Fitting a helical minibinder to an acidic ferredoxin surface

How does a binder grip a surface that mixes negative charge, exposed backbone and a little grease? Carboxylates need polar partners, backbone groups need hydrogen bonds, and nonpolar side chains need a cover of matching shape. This site, on a 2Fe-2S ferredoxin-type domain-containing protein from Pelagomonadales, presents all three within a small area. The binder is a two-helix protein of 77 residues. All structures and binding outcomes here are computed, and none is measured.

Target sequence: MMMRLARLAPRWRAGRVARPWGAPFSSEAQTVSITFIDQEGKETVVPATVGKTVLSAALASDIDIEAACGGELACSTCHVVLEPENYEKLGEPEEEEMDMLDLAFGLTKTSRLCCQIKVTPDLEGTKYTLPEEPAF

Starting binder: QILYKIYKHIRKIIIQARIAFEIRRRYRRLRQNQNQNQNQQQQQQKQRRLKKLIIKIIKVLIRQIKKFLRFLRKILL

Folding the sequences together gives this model.
């Protein structure tokens, strides 16, 4: 008569590999890789979903960006500096974005509010520099 | 960690209040300069845009204050 060893005591867990959430069953929108450069020059590559904003990609990857209004174009704290080539590719900001952007600290000729930048496939490999934040 | 979350909430409220204050100042300057400026049409359009921004910013500020008060109420449970 043979006893079956049906019980397994897990001595070690598989790591916590549960992804918090995958996409639903349907096909996902295309993603591209974009890069955020912090005040110290550290580059962080993050995925960005086409059709969402550059700000949404930053927040999803825990980039240290202030976004005080959460992307509602009610603040200037999602300010990023673009490379000139990429700035020209996006075209001029809307007038409402410009009005808010005028309040940004460290404004440059290639500054945008990243909550107003829609991700397109053309943005693959683009870099966004986080400006120095002012004191409160 | 709770103190840091309180700091973050207060920081966002202060930022929104400062932005509201600065945009109101710019709106008032545009109204005062309107009588003598040849670019009157452009200034009127900018005044309308800034007025819309002021209203939006105040709505966001009120929402942020309500979120902060709800957060404080949860801590007191």

The site includes a cysteine-rich target loop from Glu66 to Thr77, a helical stretch from Glu95 to Leu103, and the terminal Phe136. Each step mutates the template, meaning the best design so far, and is judged against it. Mutations always refer to the binder, and their contact partners to the target.

Step 1. In our computational screen, Tyr7His + Arg49Lys + Gln64Arg is predicted to weaken binding. In the template, binder Tyr7 grazes target Phe136, Arg49 forms salt bridges with target Glu95 and Asp99, and Gln64 hydrogen bonds to the backbone of target Ala68. The variant cannot be placed reliably, so its contacts are unknown. Lysine may span two carboxylates less well than arginine, but any of the mutations could be responsible. The template stays.

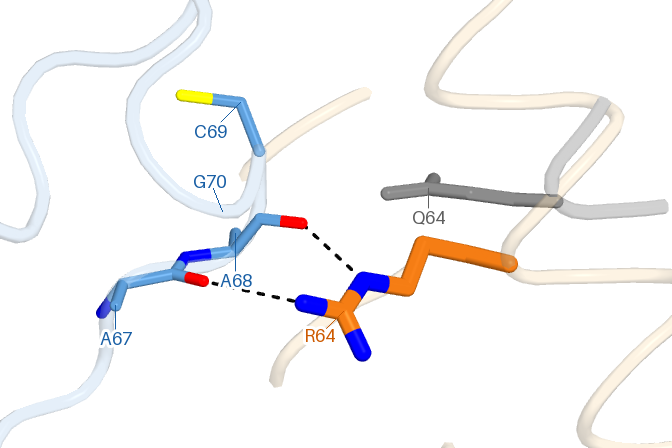
Gln64Arg near target Ala68 and Cys69, with the old side chain gray, the new one orange and target residues blue, as in all the close-ups. In every panel, a dashed line is a polar contact in that particular model; a bond that most other predictions lack is treated as absent in the text.

Step 2. The predicted affinity of Leu3Ala + Lys56Arg + Ile57Ala is a large improvement over the template. On the binder's second helix, Arg56 still lies against target Ala74, moves its backbone hydrogen bond from target Glu72 to Leu73, and adds a salt bridge to Glu96. Its broad guanidinium group can serve backbone and carboxylate at once. Ala57 gives up isoleucine's contact with target Met100 and only brushes Ala74, perhaps letting the helix settle closer. Position 3 has no stable contact. The credit cannot be divided, and all three mutations enter the template.

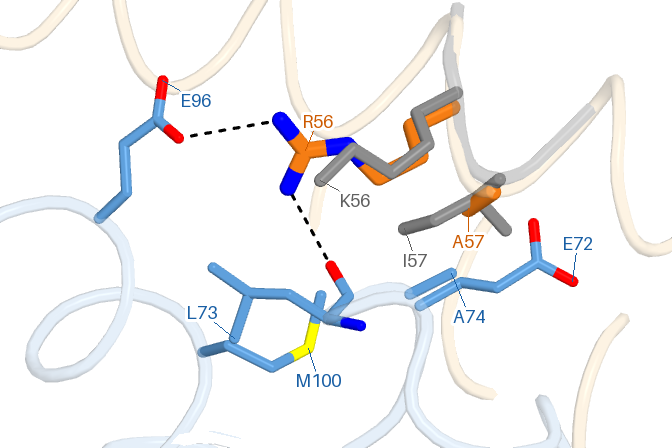
Lys56Arg and Ile57Ala with target Glu72, Leu73, Ala74, Glu96 and Met100.

Step 3. As for Ile19Met + Arg26Ala + Leu30Thr, the binder ends up binding better in the model. On the first helix, Met19 keeps isoleucine's contacts with target Cys75 and Leu103 and trades Met100 for Ser76; an unbranched chain may follow the loop more easily. Ala26 loses arginine's packing on target Asp102 and Leu103 and its salt bridge to Asp102, so that pairing appears dispensable. Position 30 remains off the interface. This variant becomes the template.

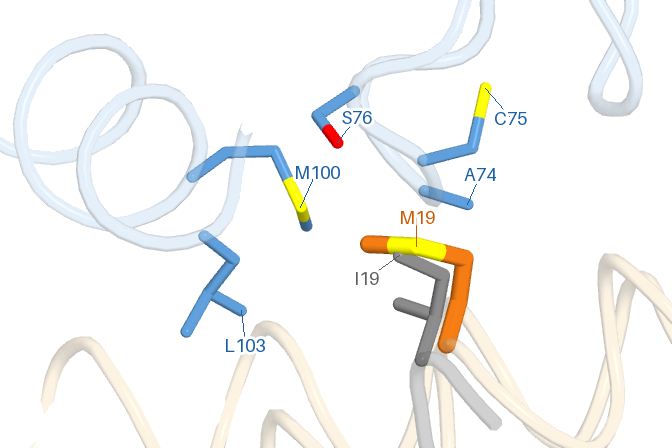
Ile19Met with target Cys75, Ser76, Met100 and Leu103.

Step 4. The Arg11Lys + Phe21Tyr + Glu22Leu variant is expected to bind about as strongly as the template. Binder Lys11 preserves the salt bridge to target Glu66, Leu22 rests on target Leu103 as glutamate did, and position 21 makes no lasting contact. Similar contacts fit the similar outcome, and the mutations are not kept.

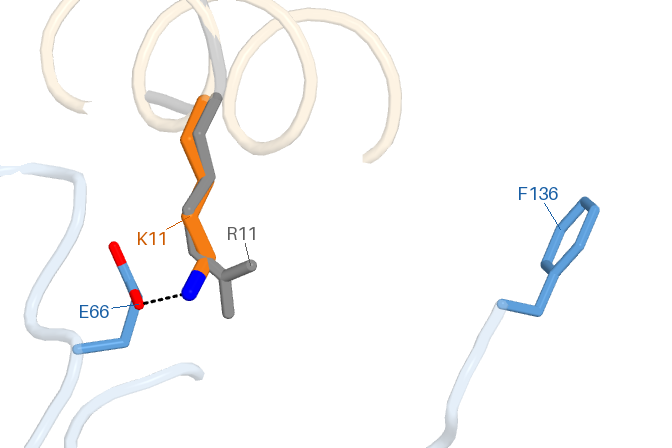
Arg11Lys with target Glu66 and Phe136.

Step 5. For Ile23Phe + Leu50Arg + Arg56Asp, the prediction against this target is strongly unfavorable. No dependable binding mode emerges. Aspartate puts a negative charge where binder Arg56 pairs with target Glu96, and is probably too short to reach the Leu73 backbone. Phenylalanine may also crowd target Met100 and Leu103, while arginine replaces the leucine lying against target Asp99. The template is unchanged.

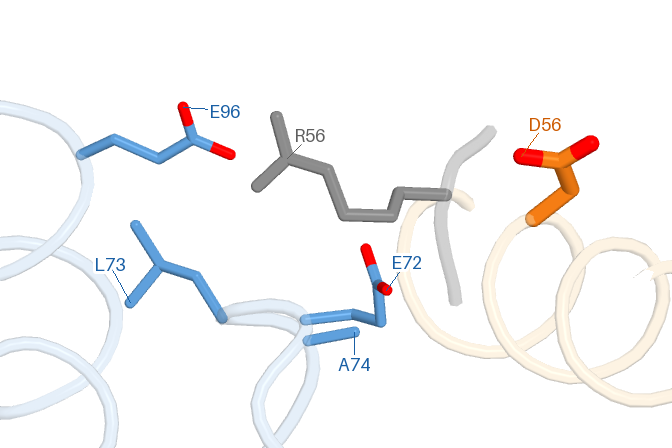
Arg56Asp with target Glu72, Leu73, Ala74 and Glu96.

Step 6. We flag Arg11Met + Lys12Phe + Glu22Tyr as far looser than the template in the prediction. Binder Met11 loses the salt bridge to target Glu66 and finds no other partner. Phe12 now packs against target Ala68, which lysine only skimmed, and Tyr22 keeps the contact with target Leu103. Nonpolar contact apparently cannot repay the loss of two positive charges near Glu66. The variant is dropped.

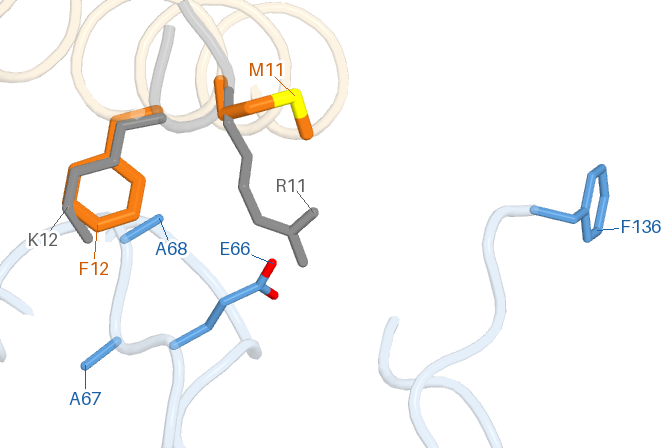
Lys12Phe and Arg11Met with target Glu66, Ala67, Ala68 and Phe136.

Step 7. In our computational screen, Gln16Asp + Lys46Arg + Arg63Leu is predicted to weaken binding greatly. The complex is too uncertain to read, but the template suggests two causes. Binder Gln16 hydrogen bonds to the backbone of target Ala74, and aspartate is shorter and lacks the amide donor. Leucine cannot replace the salt bridge from binder Arg63 to target Glu72. Lys46 only skirts target Asp99 and Asp102. Nothing carries forward.

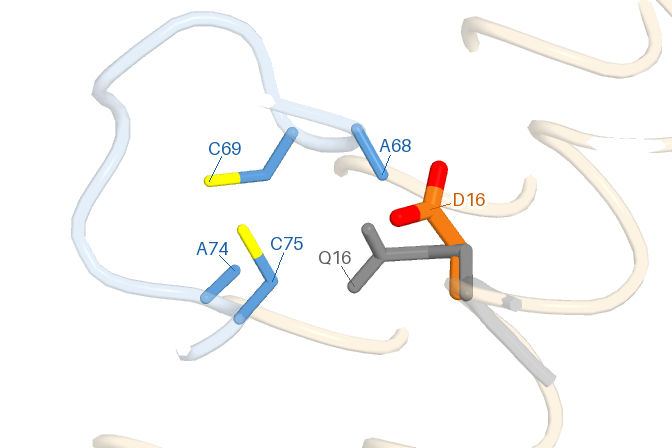
Gln16Asp with target Ala68, Cys69, Ala74 and Cys75.

Step 8. The predicted affinity of Glu22Leu + Ile23Leu + Leu69Glu improves on the template. Binder Leu22 meets target Leu103 and Leu23 covers Met100 and Leu103, just as their predecessors did. Position 69 stays clear of the target, and binder Met19 loses touch with target Leu103. These contacts do not explain the gain. Two leucines may suit the nonpolar patch, although Glu22Leu brought no net benefit with its companions in step 4. All three mutations join the template.

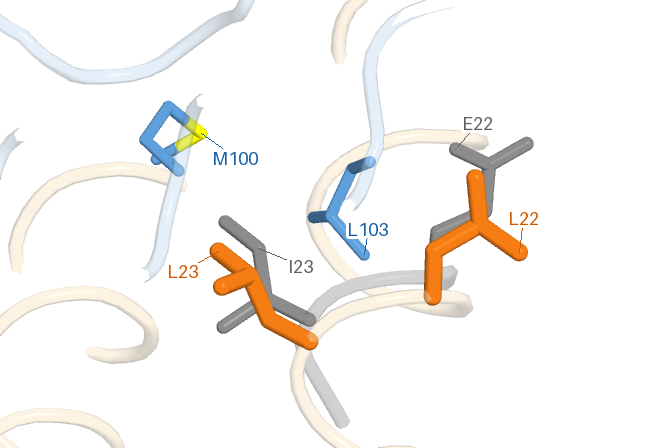
Ile23Leu and Glu22Leu with target Met100 and Leu103.

Step 9. As for Arg11Phe + Gln16Pro + Arg49Glu, the binder ends up binding far worse in the model. It has no trustworthy placement. Phenylalanine removes the charge with which binder Arg11 now engages both target Glu66 and Glu133. Proline cannot make glutamine's hydrogen bond to target Ala74 and tends to kink helices. Glutamate at position 49 would face the like charges of target Glu95 and Asp99. Any of these could suffice, and the template stands.

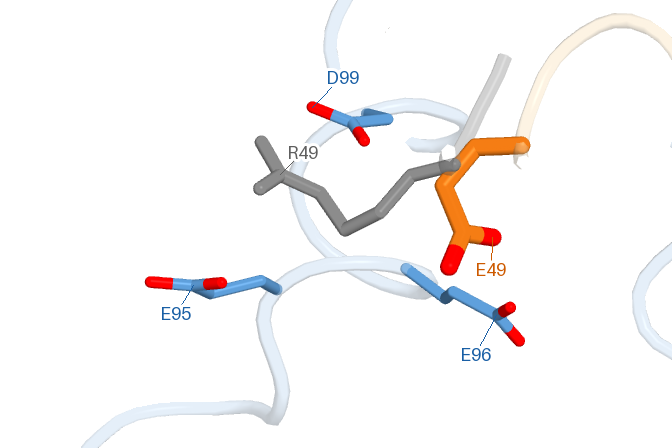
Arg49Glu, laid onto the template's pose, with target Glu95, Glu96 and Asp99.

Step 10. The Met19Gly + Leu23Ser + Leu50Asn variant is expected to bind much less strongly. In the template, these three side chains cover target Cys75, the Met100 and Leu103 pair, and Asp99, respectively. The variant yields no reliable complex. Small or polar replacements presumably bury less surface, and glycine can also loosen the helix. The variant is discarded.

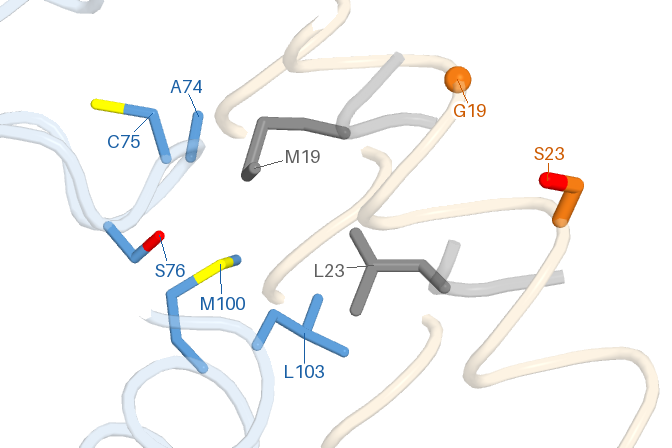
Met19Gly and Leu23Ser, laid onto the template's pose, with target Cys75, Met100 and Leu103.

Step 11. For Lys8Gln + Ile14Leu + Gln43Ala, the predicted effect is about neutral. Binder Leu14 reaches target Phe136, which isoleucine does not steadily touch in the template. Positions 8 and 43 have no partner before or after. The added contact at the target's terminus seems worth little, and the template is retained.

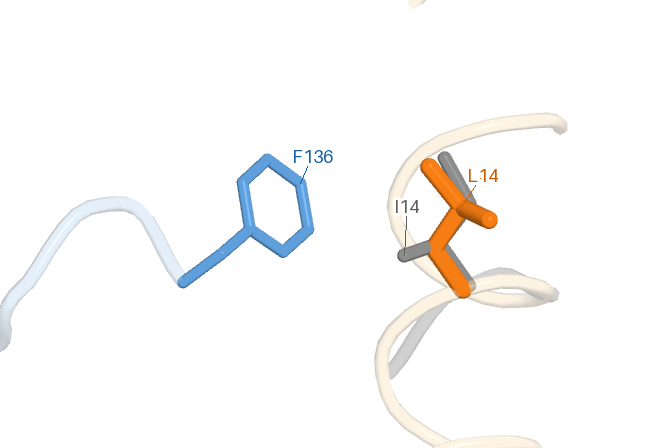
Ile14Leu with target Phe136.

Step 12. We flag Lys8Gln + Ile14Leu + Gln45Arg as indistinguishable from the template in the prediction. None of these positions holds a stable contact, old or new. The same Leu14 that reached target Phe136 in step 11 now misses it, suggesting a marginal interaction. The template again stays.

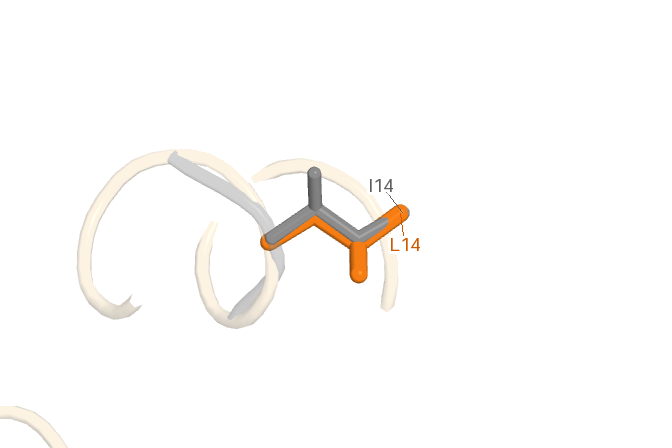
Ile14Leu, with no target residue close enough to be drawn.

Step 13. In our computational screen, Ile2Val + Arg11Lys + Ile14Leu is predicted to leave binding essentially unchanged. Binder Lys11 keeps the salt bridge to target Glu66 but loses arginine's contacts with Glu133 and Phe136. Leu14 picks up Phe136, and position 2 has no partner. Together with step 4, this suggests that the charge facing Glu66 is what matters most at position 11. The mutations are not adopted.

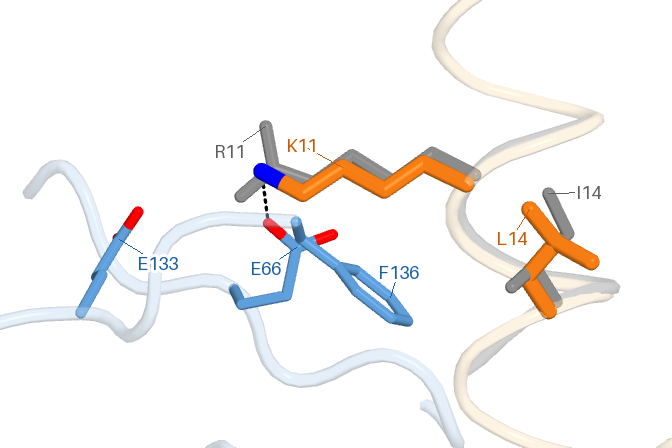
Arg11Lys and Ile14Leu with target Glu66, Glu133 and Phe136.

Step 14. The predicted affinity of Arg11Tyr + Lys12Phe + Gln64Phe declines steeply from the template. Binder Tyr11 offers target Glu66 a hydrogen bond in place of arginine's two salt bridges. Phe12 hardly reaches target Ala68, and Phe64 leans on it without glutamine's backbone hydrogen bond. Binder Ile15 also loses its hold on target Glu66 and Ala68. Aromatic rings seem a poor match for this polar edge, and the variant is set aside.

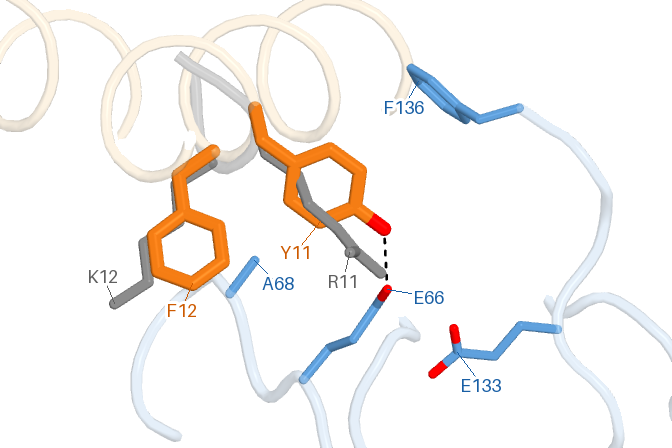
Arg11Tyr and Lys12Phe with target Glu66, Ala68, Glu133 and Phe136.

Step 15. As for Lys12Gly + Leu23Asp + Val60Arg, the binder ends up binding far worse in the model. Its position on the target is unresolved. Binder Val60 fits against target Cys69 and Ala74, where arginine may be too large despite the acid nearby. Aspartate would set a charge against target Met100 and Leu103, and glycine at the peripheral position 12 may weaken the helix. The template holds.

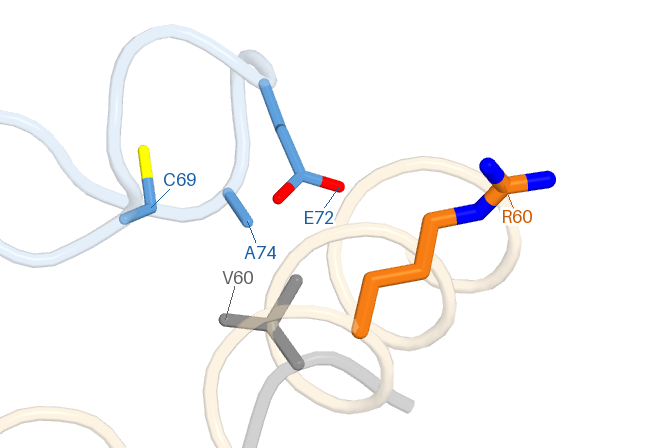
Val60Arg, laid onto the template's pose, with target Cys69, Glu72 and Ala74.

Step 16. The Leu23Met + Lys46Arg + Gln64Arg variant is expected to bind less strongly. Binder Met23 keeps target Met100 but loses Leu103. Arg64 preserves the hydrogen bond to the target's Ala68 backbone, while Arg46 gains a salt bridge to target Asp99 and Lys12 gains one to Glu66. Extra ion pairs thus do not guarantee a better prediction. The lost packing may be the cost, though Gln64Arg also figured in the decline in step 1. None is kept.

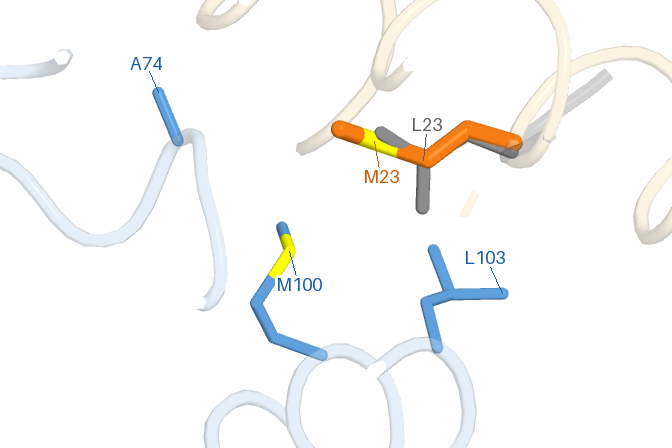
Leu23Met with target Ala74, Met100 and Leu103.

Step 17. For Arg11Phe + Arg56Lys + Gln64Leu, the prediction is strongly unfavorable. No credible complex forms in the model. Phenylalanine cannot pair with target Glu66, nor can leucine's side chain hydrogen bond to the Ala68 backbone. Position 56 returns to lysine, which made no salt bridge to target Glu96 in the starting design. Their separate costs are unknown, and the template remains.

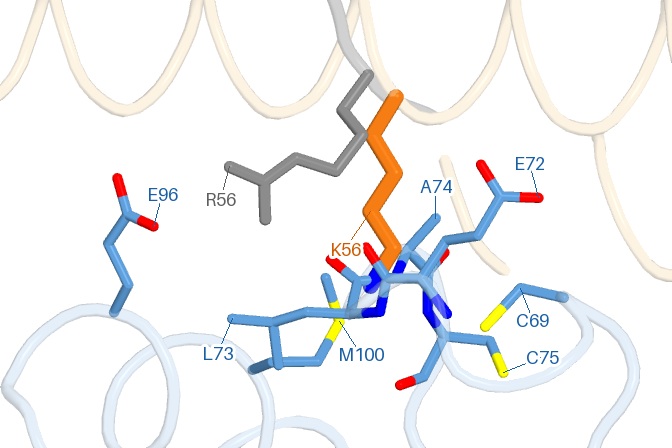
Arg56Lys, laid onto the template's pose, with target Glu72, Leu73, Ala74 and Glu96.

Step 18. We flag Gln16Trp + Met19Trp + Ala57Thr as far looser than the template in the prediction. The variant has no convincing fit to inspect. In the template, all three positions face target Ala74 or Cys75. Two indole rings and a branched threonine probably overfill this space, and glutamine's backbone hydrogen bond is put at risk. The variant is rejected.

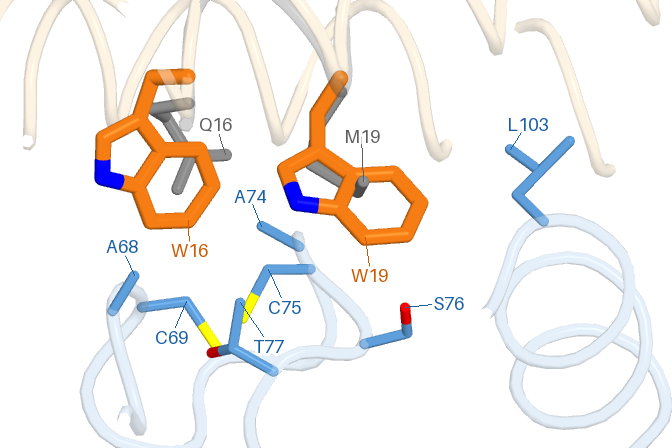
Met19Trp and Gln16Trp with target Ala68, Cys69, Ala74, Cys75 and Leu103.

The best design overall is the template from step 8, carrying Leu3Ala + Ile19Met + Glu22Leu + Ile23Leu + Arg26Ala + Leu30Thr + Lys56Arg + Ile57Ala + Leu69Glu. It is predicted to bind far better than the starting design, with a confidently modelled interface.

Final binder: QIAYKIYKHIRKIIIQARMAFLLRRAYRRTRQNQNQNQNQQQQQQKQRRLKKLIIRAIKVLIRQIKKFERFLRKILL

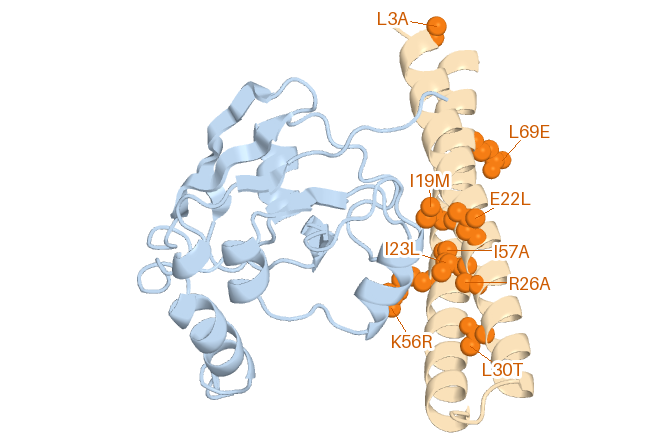
The final complex, with the target pale blue, the binder pale orange and side chains that differ from the start as orange spheres.

The predictions favor positive charges placed opposite particular target acids: binder Arg11, or lysine, at Glu66; Arg49 at Glu95 and Asp99; Lys52 and Arg56 at Glu96; and Arg63 at Glu72. They also favor hydrogen bonds to the target loop's backbone, from binder Gln16 to Ala74, Arg56 to Leu73 and Gln64 to Ala68.

Between these polar anchors, the models prefer aliphatic side chains of moderate size. Binder Ile15, Met19 and Val60 line the loop, with a small alanine at position 57. Leu22, Leu23 and Leu53 cover the target's Met100 and Leu103 patch, and Leu50 lies against its Asp99.

Since the mutations come in groups, these preferences are inferences. The predictions argue against acids at binder positions 16, 23, 49 and 56, uncharged residues at 11, bulky groups against the target loop, glycine or proline in the first helix, and stripping away the nonpolar center. Extra contact with target Phe136 appears to offer little.